Client: A tryptophan sits on one of the target's helices, among leucines and phenylalanines, at the site my 93-residue minibinder is modelled against. The target is a glutathione S-transferase C-terminal domain-containing protein from Strongyloidea, possibly just one domain of it.

Target: MIAEKTYEARIRIKNWLDHLDHREDHECDDTCDGDDAISYLESNLLPTIEYTLRRSSSPWLSSHKMTWCDLLVCCLFNPIIYHCPRLFDRYPNVFLHNKRIAQMDEFAGFLYNVRERRYSL

Starting binder: MTKEEREKKKEEIYKKLDELYQKFLKENGLTEEEFKTKDPQSKFVRLAVAEILLKDNSTETLVELFSYLVQKLGIPPFRVARVLDEIEKELQQ

In silico complex, binder last:
């Protein structure tokens, strides 16, 4: 039985995008907003992304090549890893995926700016 | 691809994007401050994907396009990803 893991991960990211559009209203990104966002991530996205990366035959969400989904996941989780690294003790493949992208020369300055941004989802 | 070839490609992509951005602002009568809203940013992302990524869909091009839009233009990563998802759905039709 061959599972379409890359397609499933893209659907989960798409559903996450739709959810964040509903939370696009003006909000302060202080700790209260962070708790709600982390709860949603743990319930909906992190387990799916962790599972997809664990089963991928490549370093990326797709077993074929790096896609925009990898960049988005990195942008989402890098600030969370910086502020709440213990959350990812349960998600080692997400952590390693983020670290791999963070070490790319193309992204060194990019991830620094992402870390300094508040959670404006 | 060598390190020098990657840097040359990055410079070419950024130069094309700078020209495209300035032309976009001029043709739409926008200042850079007016660009900082959802609608102009989404329109520009769509234009940039069409002119750059659809003509060269390599991983290097994707990374440089995404970096330019998010870092240099300050477009939220989710806005870029949303437009990319919309374009992918259109291409599957």
């Amino acid at each position: 039985m061959i599972a379409e893991k890359t397609y499933e991960a893209r659907i989960r990211i798409k559903n996450w995008l739709d959810h964040l559009d509903h939370r696009e209203d003006h909000e302060c990104d202080d700790t209260c907003d962070g708790d709600d966002a982390i709860s949603y991530l743990e319930s909906n996205l992190l387990p799916t992304i962790e599972y997809t990366l664990r089963r991928s035959s490549s370093p990326w969400l797709s077993s074929h090549k790096m896609t925009w989904c990898d960049l988005l996941v990195c942008c989402l989780f890098n600030p969370i890893i910086y502020h709440c690294p213990r959350l990812f003790d349960r998600y080692p493949n997400v952590f390693l995926h983020n670290k791999r992208i963070a070490q790319m020369d193309e992204f060194a300055g990019f991830l620094y700016n992402v870390r300094e941004r508040r959670y404006s989802l | 691809m060598t390190k020098e070839e990657r840097e040359k490609k990055k410079e070419e992509i950024y130069k094309k994007l700078d020209e495209l951005y300035q032309k976009f602002l001029k043709e739409n009568g926008l200042t850079e401050e007016e660009f900082k809203t959802k609608d102009p940013q989404s329109k520009f992302v769509r234009l940039a994907v069409a002119e750059i990524l659809l003509k060269d869909n390599s991983t290097e091009t994707l990374v440089e396009l995404f970096s330019y839009l998010v870092q240099k233009l300050g477009i939220p990563p989710f806005r870029v990803a949303r437009v990319l998802d919309e374009i992918e759905k259109e291409l599957q039709q």

Consultant: That is the target's Trp68, which the binder's helices 3 and 4 both touch. Every structure and binding effect here is computed, not measured.

Client: Can you tell me whether the binder mutations R6K, L62N and F78L damage the interface?

Consultant: Yes, binding likely suffers. Originally, Arg6 forms a salt bridge with the target's Glu106, Leu62 rests on its Thr67, Trp68 and Leu71, and Phe78 on its Leu17, Leu20 and Leu121. The variant has no reliable placement, so new contacts cannot explain the loss. The starting design remains the running best.

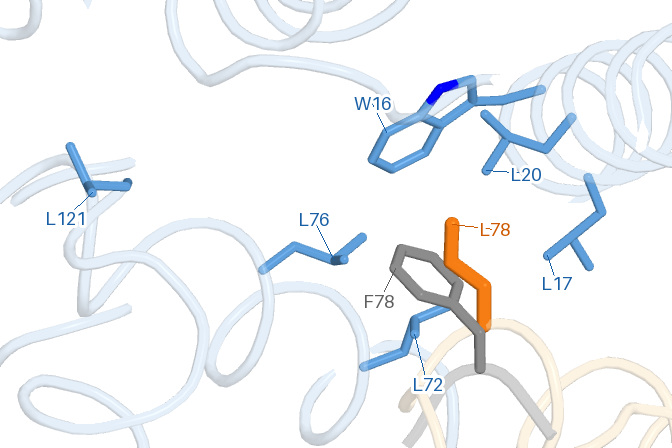
F78L near the target's Leu17, Leu20 and Leu121, with the old side chain gray, the new one orange and target residues blue. Here and below, any dashes link polar atoms that lie close in one sampled model; the text goes by what most predictions agree on, which may be fewer bonds.

Client: Up, down or flat: binding after L62F and F66M?

Consultant: Down, by prediction. The binder's Leu62 and Phe66 share the target's Leu71, and Phe66 also reaches its Phe110. Both replacements are hydrophobic, so shape may be the trouble, but again the model finds no convincing arrangement.

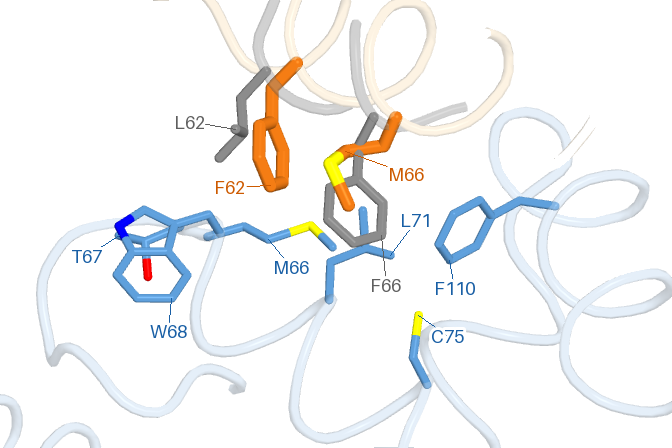
L62F and F66M near the target's Trp68, Leu71 and Phe110.

Client: If E64F and F78M were the only differences from the running best, would binding remain the same?

Consultant: No, it is predicted to increase greatly. The binder's Glu64 sits against the target's Glu106, acid beside acid; Phe64 keeps the contact and presumably relieves that repulsion. The binder shifts, with Met78 now against the target's Tyr7, Arg10 and Leu72. Salt bridges to the target's Asp18 and Arg10 disappear, while the binder's Lys10 gains one with Glu106. Neither mutation can take sole credit, and both carry forward.

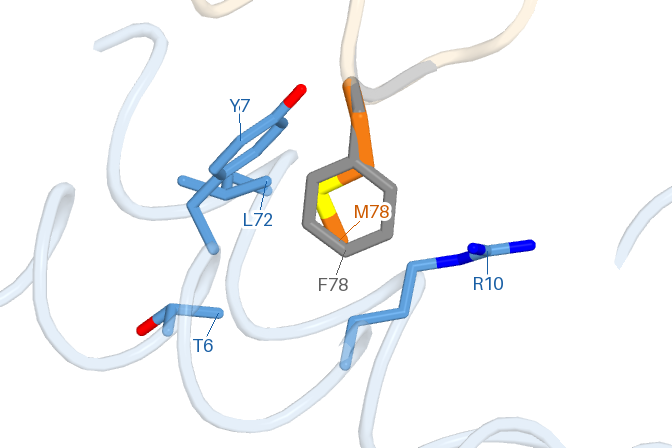
F78M near the target's Tyr7, Arg10 and Leu72, with the old binder overlaid on the new pose.

Client: What are V63M, F64V and E88D likely to do?

Consultant: Likely diminish binding sharply. Met63 keeps Val63's contacts and adds the target's Leu71, and Asp88 still hydrogen-bonds to its Trp68. But Val64 has no steady contact, the binder shifts, and its Lys10 leaves the target's Glu106. Losing that neighborhood may be the cost.

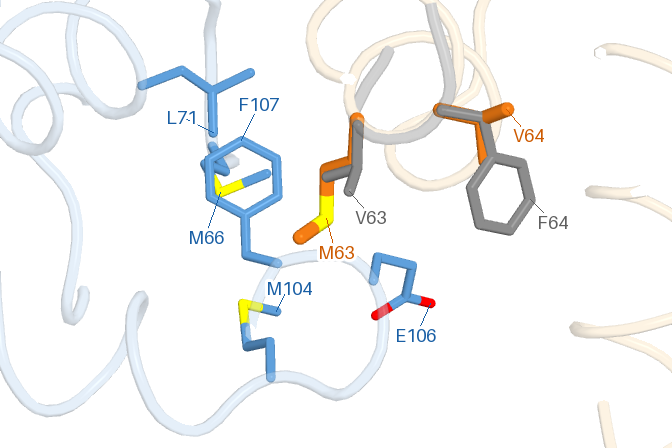
V63M and F64V near the target's Met66, Glu106 and Phe107, with the old binder overlaid on the new pose.

Client: Do L62Q and V70L harm the interface?

Consultant: Yes, binding likely suffers badly. Gln62 trades leucine's packing on the target's Trp68 and Leu71 for hydrogen bonds to the Met66 and Trp68 backbone. The binder's Ala81 and Asp85 also leave Trp68, while Leu70, like valine, touches the target's Phe110. The new polar bonds probably cannot repay the lost hydrophobic contact.

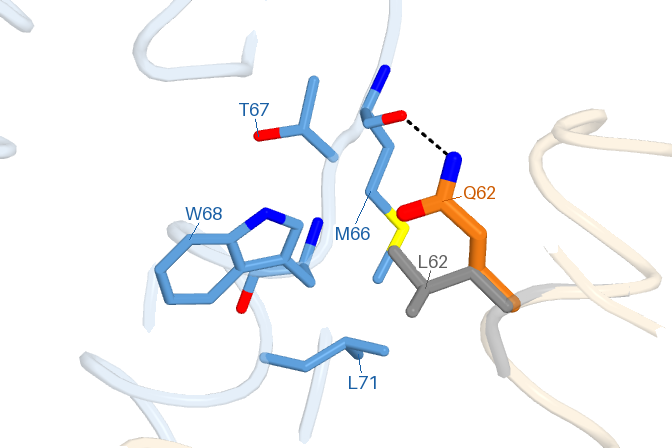
L62Q near the target's Met66, Trp68 and Leu71, with the old binder overlaid on the new pose.

Client: After R82I, is binding up, down or flat?

Consultant: Down, in the model. Both side chains lie against the target's Tyr7, so the contacts do not explain it. Arginine's reach or charge may suit this spot.

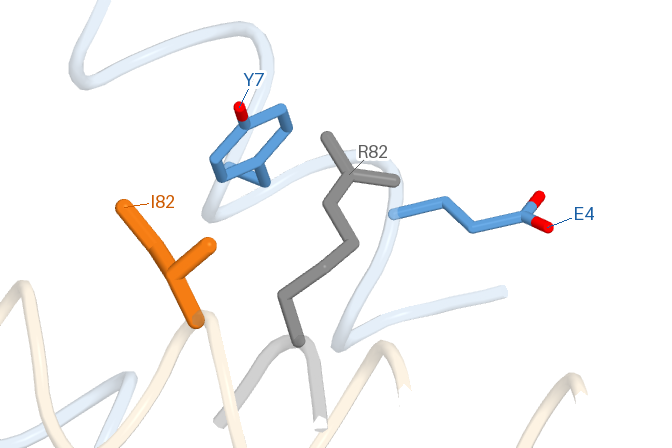
R82I near the target's Glu4 and Tyr7.

Client: With only V70W and R82I changed, would binding stay the same?

Consultant: No, it is expected to decrease. Trp70 extends beyond the target's Phe110 to Cys75, Leu111 and Ser120, Ile82 stays on its Tyr7, and the binder's Asp85 leaves Trp68. R82I already loses alone, so all we learn is that the larger footprint does not rescue it.

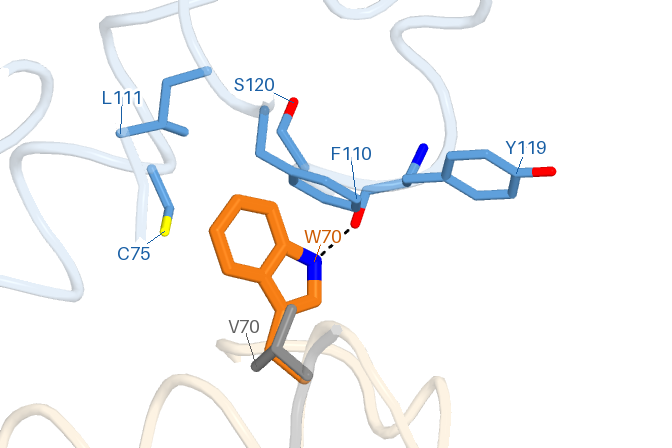
V70W near the target's Cys75, Phe110, Leu111 and Ser120.

Client: What's E88L likely to do?

Consultant: Likely weaken binding a great deal. Glu88 hydrogen-bonds to the target's Trp68, whereas leucine only leans on it, and the binder's Met78 loses the target's Tyr7. A long polar side chain may suit this side of the tryptophan, whose ring carries an NH group.

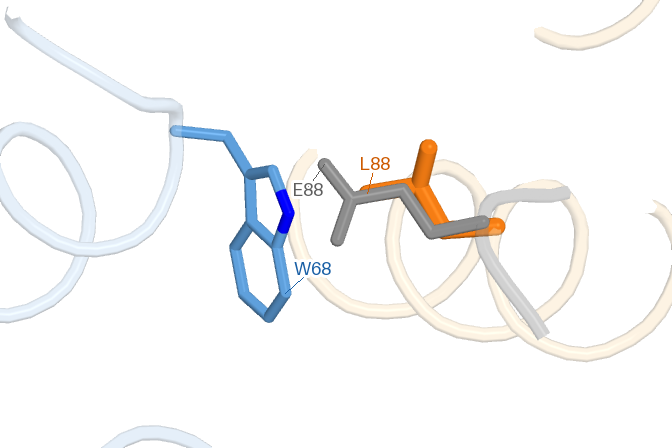
E88L beside the target's Trp68.

Client: Would L84D and E88D damage the interface?

Consultant: Yes, severely, the prediction says. Asp84 adds a hydrogen bond where leucine simply packs against the target's Trp68, but the shorter Asp88 loses its own and only grazes the ring. The binder's Lys10 also parts from the target's Glu106. Burying a charge at 84 may be expensive, though this step does not isolate it.

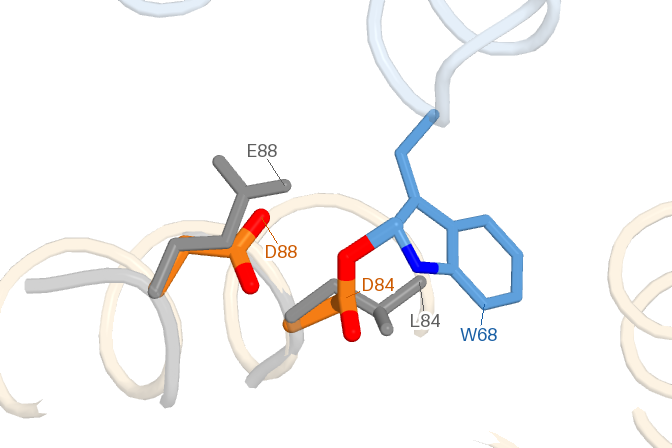
L84D and E88D beside the target's Trp68.

Client: Up, down or flat for V70L alone?

Consultant: Up, as computed, and it joins the running best. The partner is still the target's Phe110, which the longer leucine perhaps covers more snugly. This also points to L62Q as the culprit in their earlier pairing.

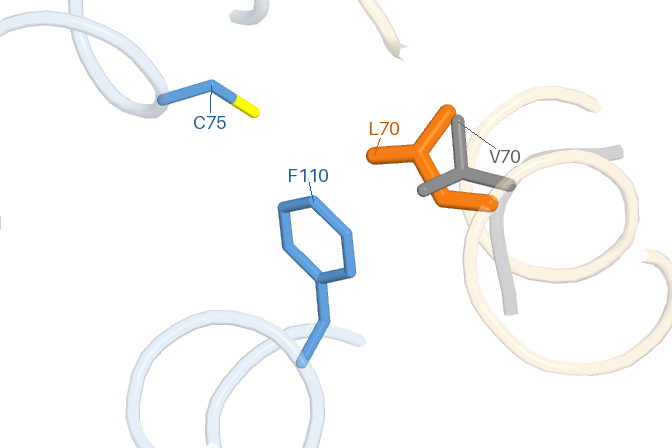
V70L near the target's Cys75 and Phe110.

Client: If Y14H, N57S and R82N were the only differences, would binding hold steady?

Consultant: No, it is predicted to fall steeply. His14 loses Tyr14's faint touch on the target's Glu106, and the binder's Lys10 loses its salt bridge there. Ser57, like asparagine, hydrogen-bonds to the target's Lys65, while Asn82 swaps packing on its Tyr7 for a hydrogen bond to its Arg10. The blame cannot be divided.

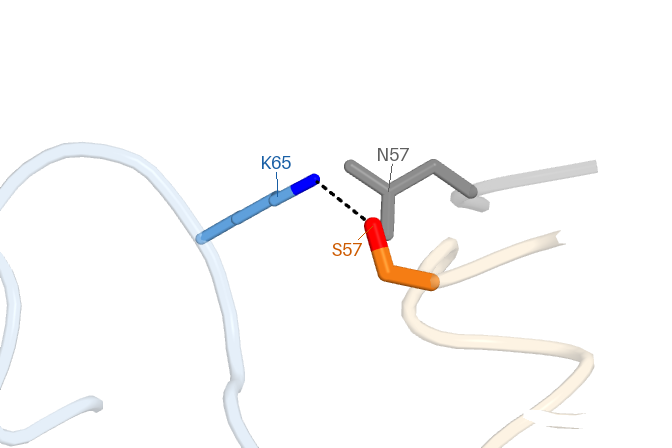
N57S beside the target's Lys65.

Client: What is the likely effect of F66W?

Consultant: It likely diminishes binding. Tryptophan keeps phenylalanine's contacts with the target's Leu71 and Phe107 and adds Leu72 and Cys75. However, the binder's Gln71 loses a hydrogen bond to the target's Phe110 backbone, and its Pro77 leaves Phe110 and Leu121. In these surroundings, the bigger ring may push neighbors away.

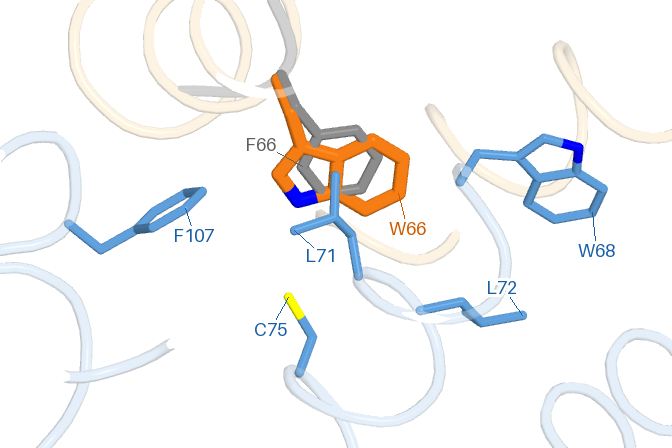
F66W near the target's Leu71, Leu72, Cys75 and Phe107.

Client: Do L62V, S67G and L70Q hurt the interface?

Consultant: Yes, binding likely suffers greatly, and no trustworthy complex emerges. The step shortens the leucine on the target's Trp68, removes the hydroxyl at Ser67, which bonds to its Glu106 backbone, and makes the partner of its Phe110 polar. Any of these could matter.

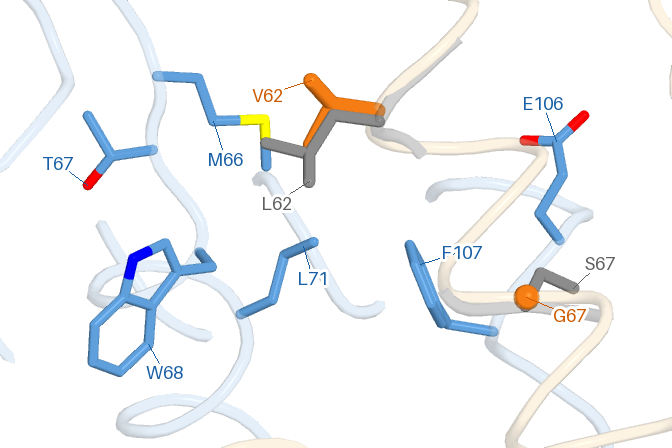
L62V and S67G near the target's Trp68, Leu71 and Glu106, with the variant overlaid on the earlier design's pose.

Client: Up, down or flat after S67A and D85Q?

Consultant: About flat, by prediction, so the running best stands. Ala67 loses the hydrogen bond but still touches the target's Glu106 and Phe107, and Gln85 rests on its Trp68 as aspartate does. That bond seems dispensable, unless the mutations offset each other.

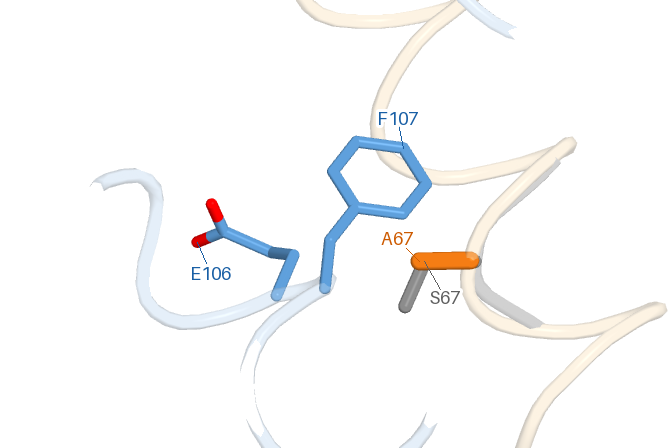
S67A near the target's Glu106 and Phe107.

Client: Would binding remain the same with just F66W, L84F and D85G?

Consultant: No, it is expected to increase, and all three carry forward. Trp66 now reaches the target's Trp68 as well as Leu71 and Phe107. Phe84 takes over leucine's place against Trp68, while Gly85 only brushes it. The binder's Glu88 loses its hydrogen bond, so that bond alone cannot explain glutamate's value. Since F66W loses by itself, its companions probably supply the gain or let the rings settle differently.

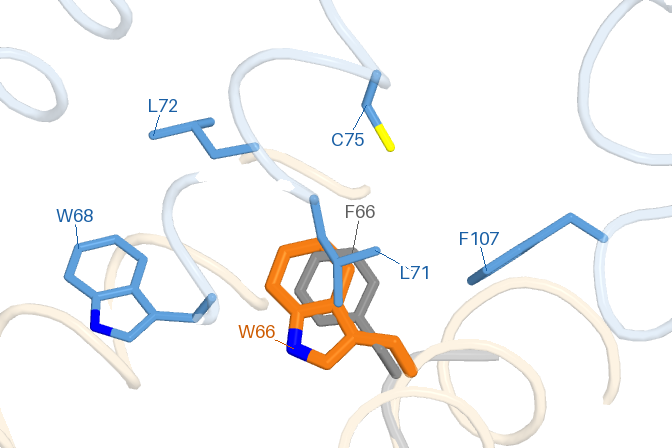
F66W near the target's Trp68, Leu71 and Phe107.

Client: What are S67V and E88Y likely to do?

Consultant: Likely reduce binding heavily. Val67 gains the target's Phe107 but lacks serine's hydrogen bond, and Tyr88 adds its Ala3 to Trp68. Meanwhile the binder's Val63 leaves Phe107 and its Lys10 leaves Glu106. The added bulk may disturb the fit.

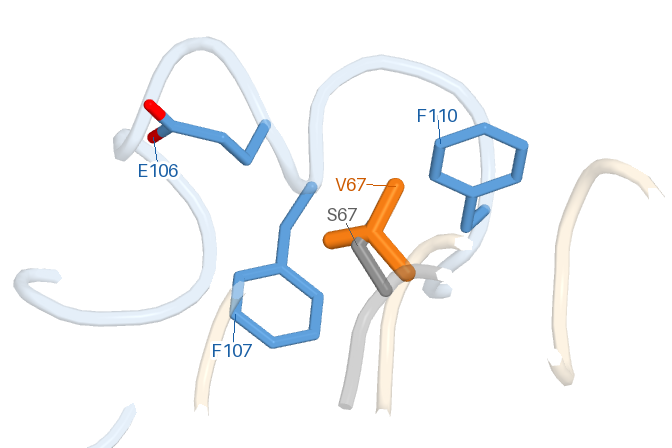
S67V near the target's Glu106, Phe107 and Phe110.

Client: Which design is best overall?

Consultant: The one carrying E64F, F66W, V70L, F78M, L84F and D85G. Its modelled interface is confident, and it is predicted to bind far better than the start.

Final binder: MTKEEREKKKEEIYKKLDELYQKFLKENGLTEEEFKTKDPQSKFVRLAVAEILLKDNSTETLVFLWSYLLQKLGIPPMRVARVFGEIEKELQQ

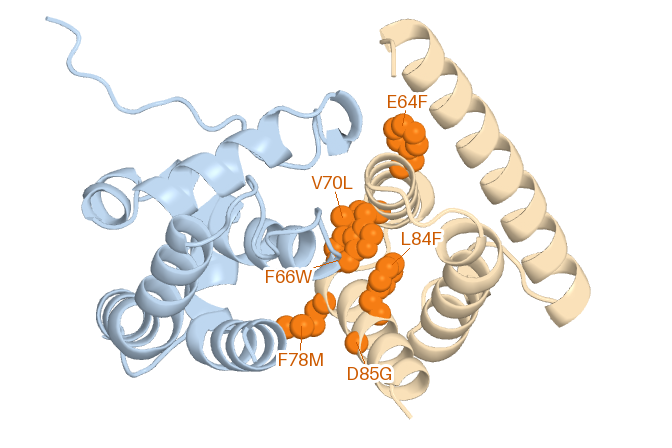
The final complex, with the target pale blue, the binder pale orange and side chains that differ from the start as orange spheres.

Client: So what does this target want?

Consultant: The predictions favor hydrophobic cover for its Trp68 and Leu71: leucine at binder position 62, and aromatic rings at 66 and 84, with tryptophan at 66 favored only alongside Phe84 and Gly85. They favor leucine at 70 against its Phe110, and Met78 by its Tyr7 and Arg10, paired with Phe64. Its Glu106 suits the binder's positive Arg6 and Lys10 and an uncharged residue at 64. Keep Val63 against its Met66 and Phe107, a small residue at 67, and the long, charged Arg82 and Glu88. The predictions discourage polar residues at 62 or 84, an acid at 64, and added bulk that gains contacts while dislodging its neighbors.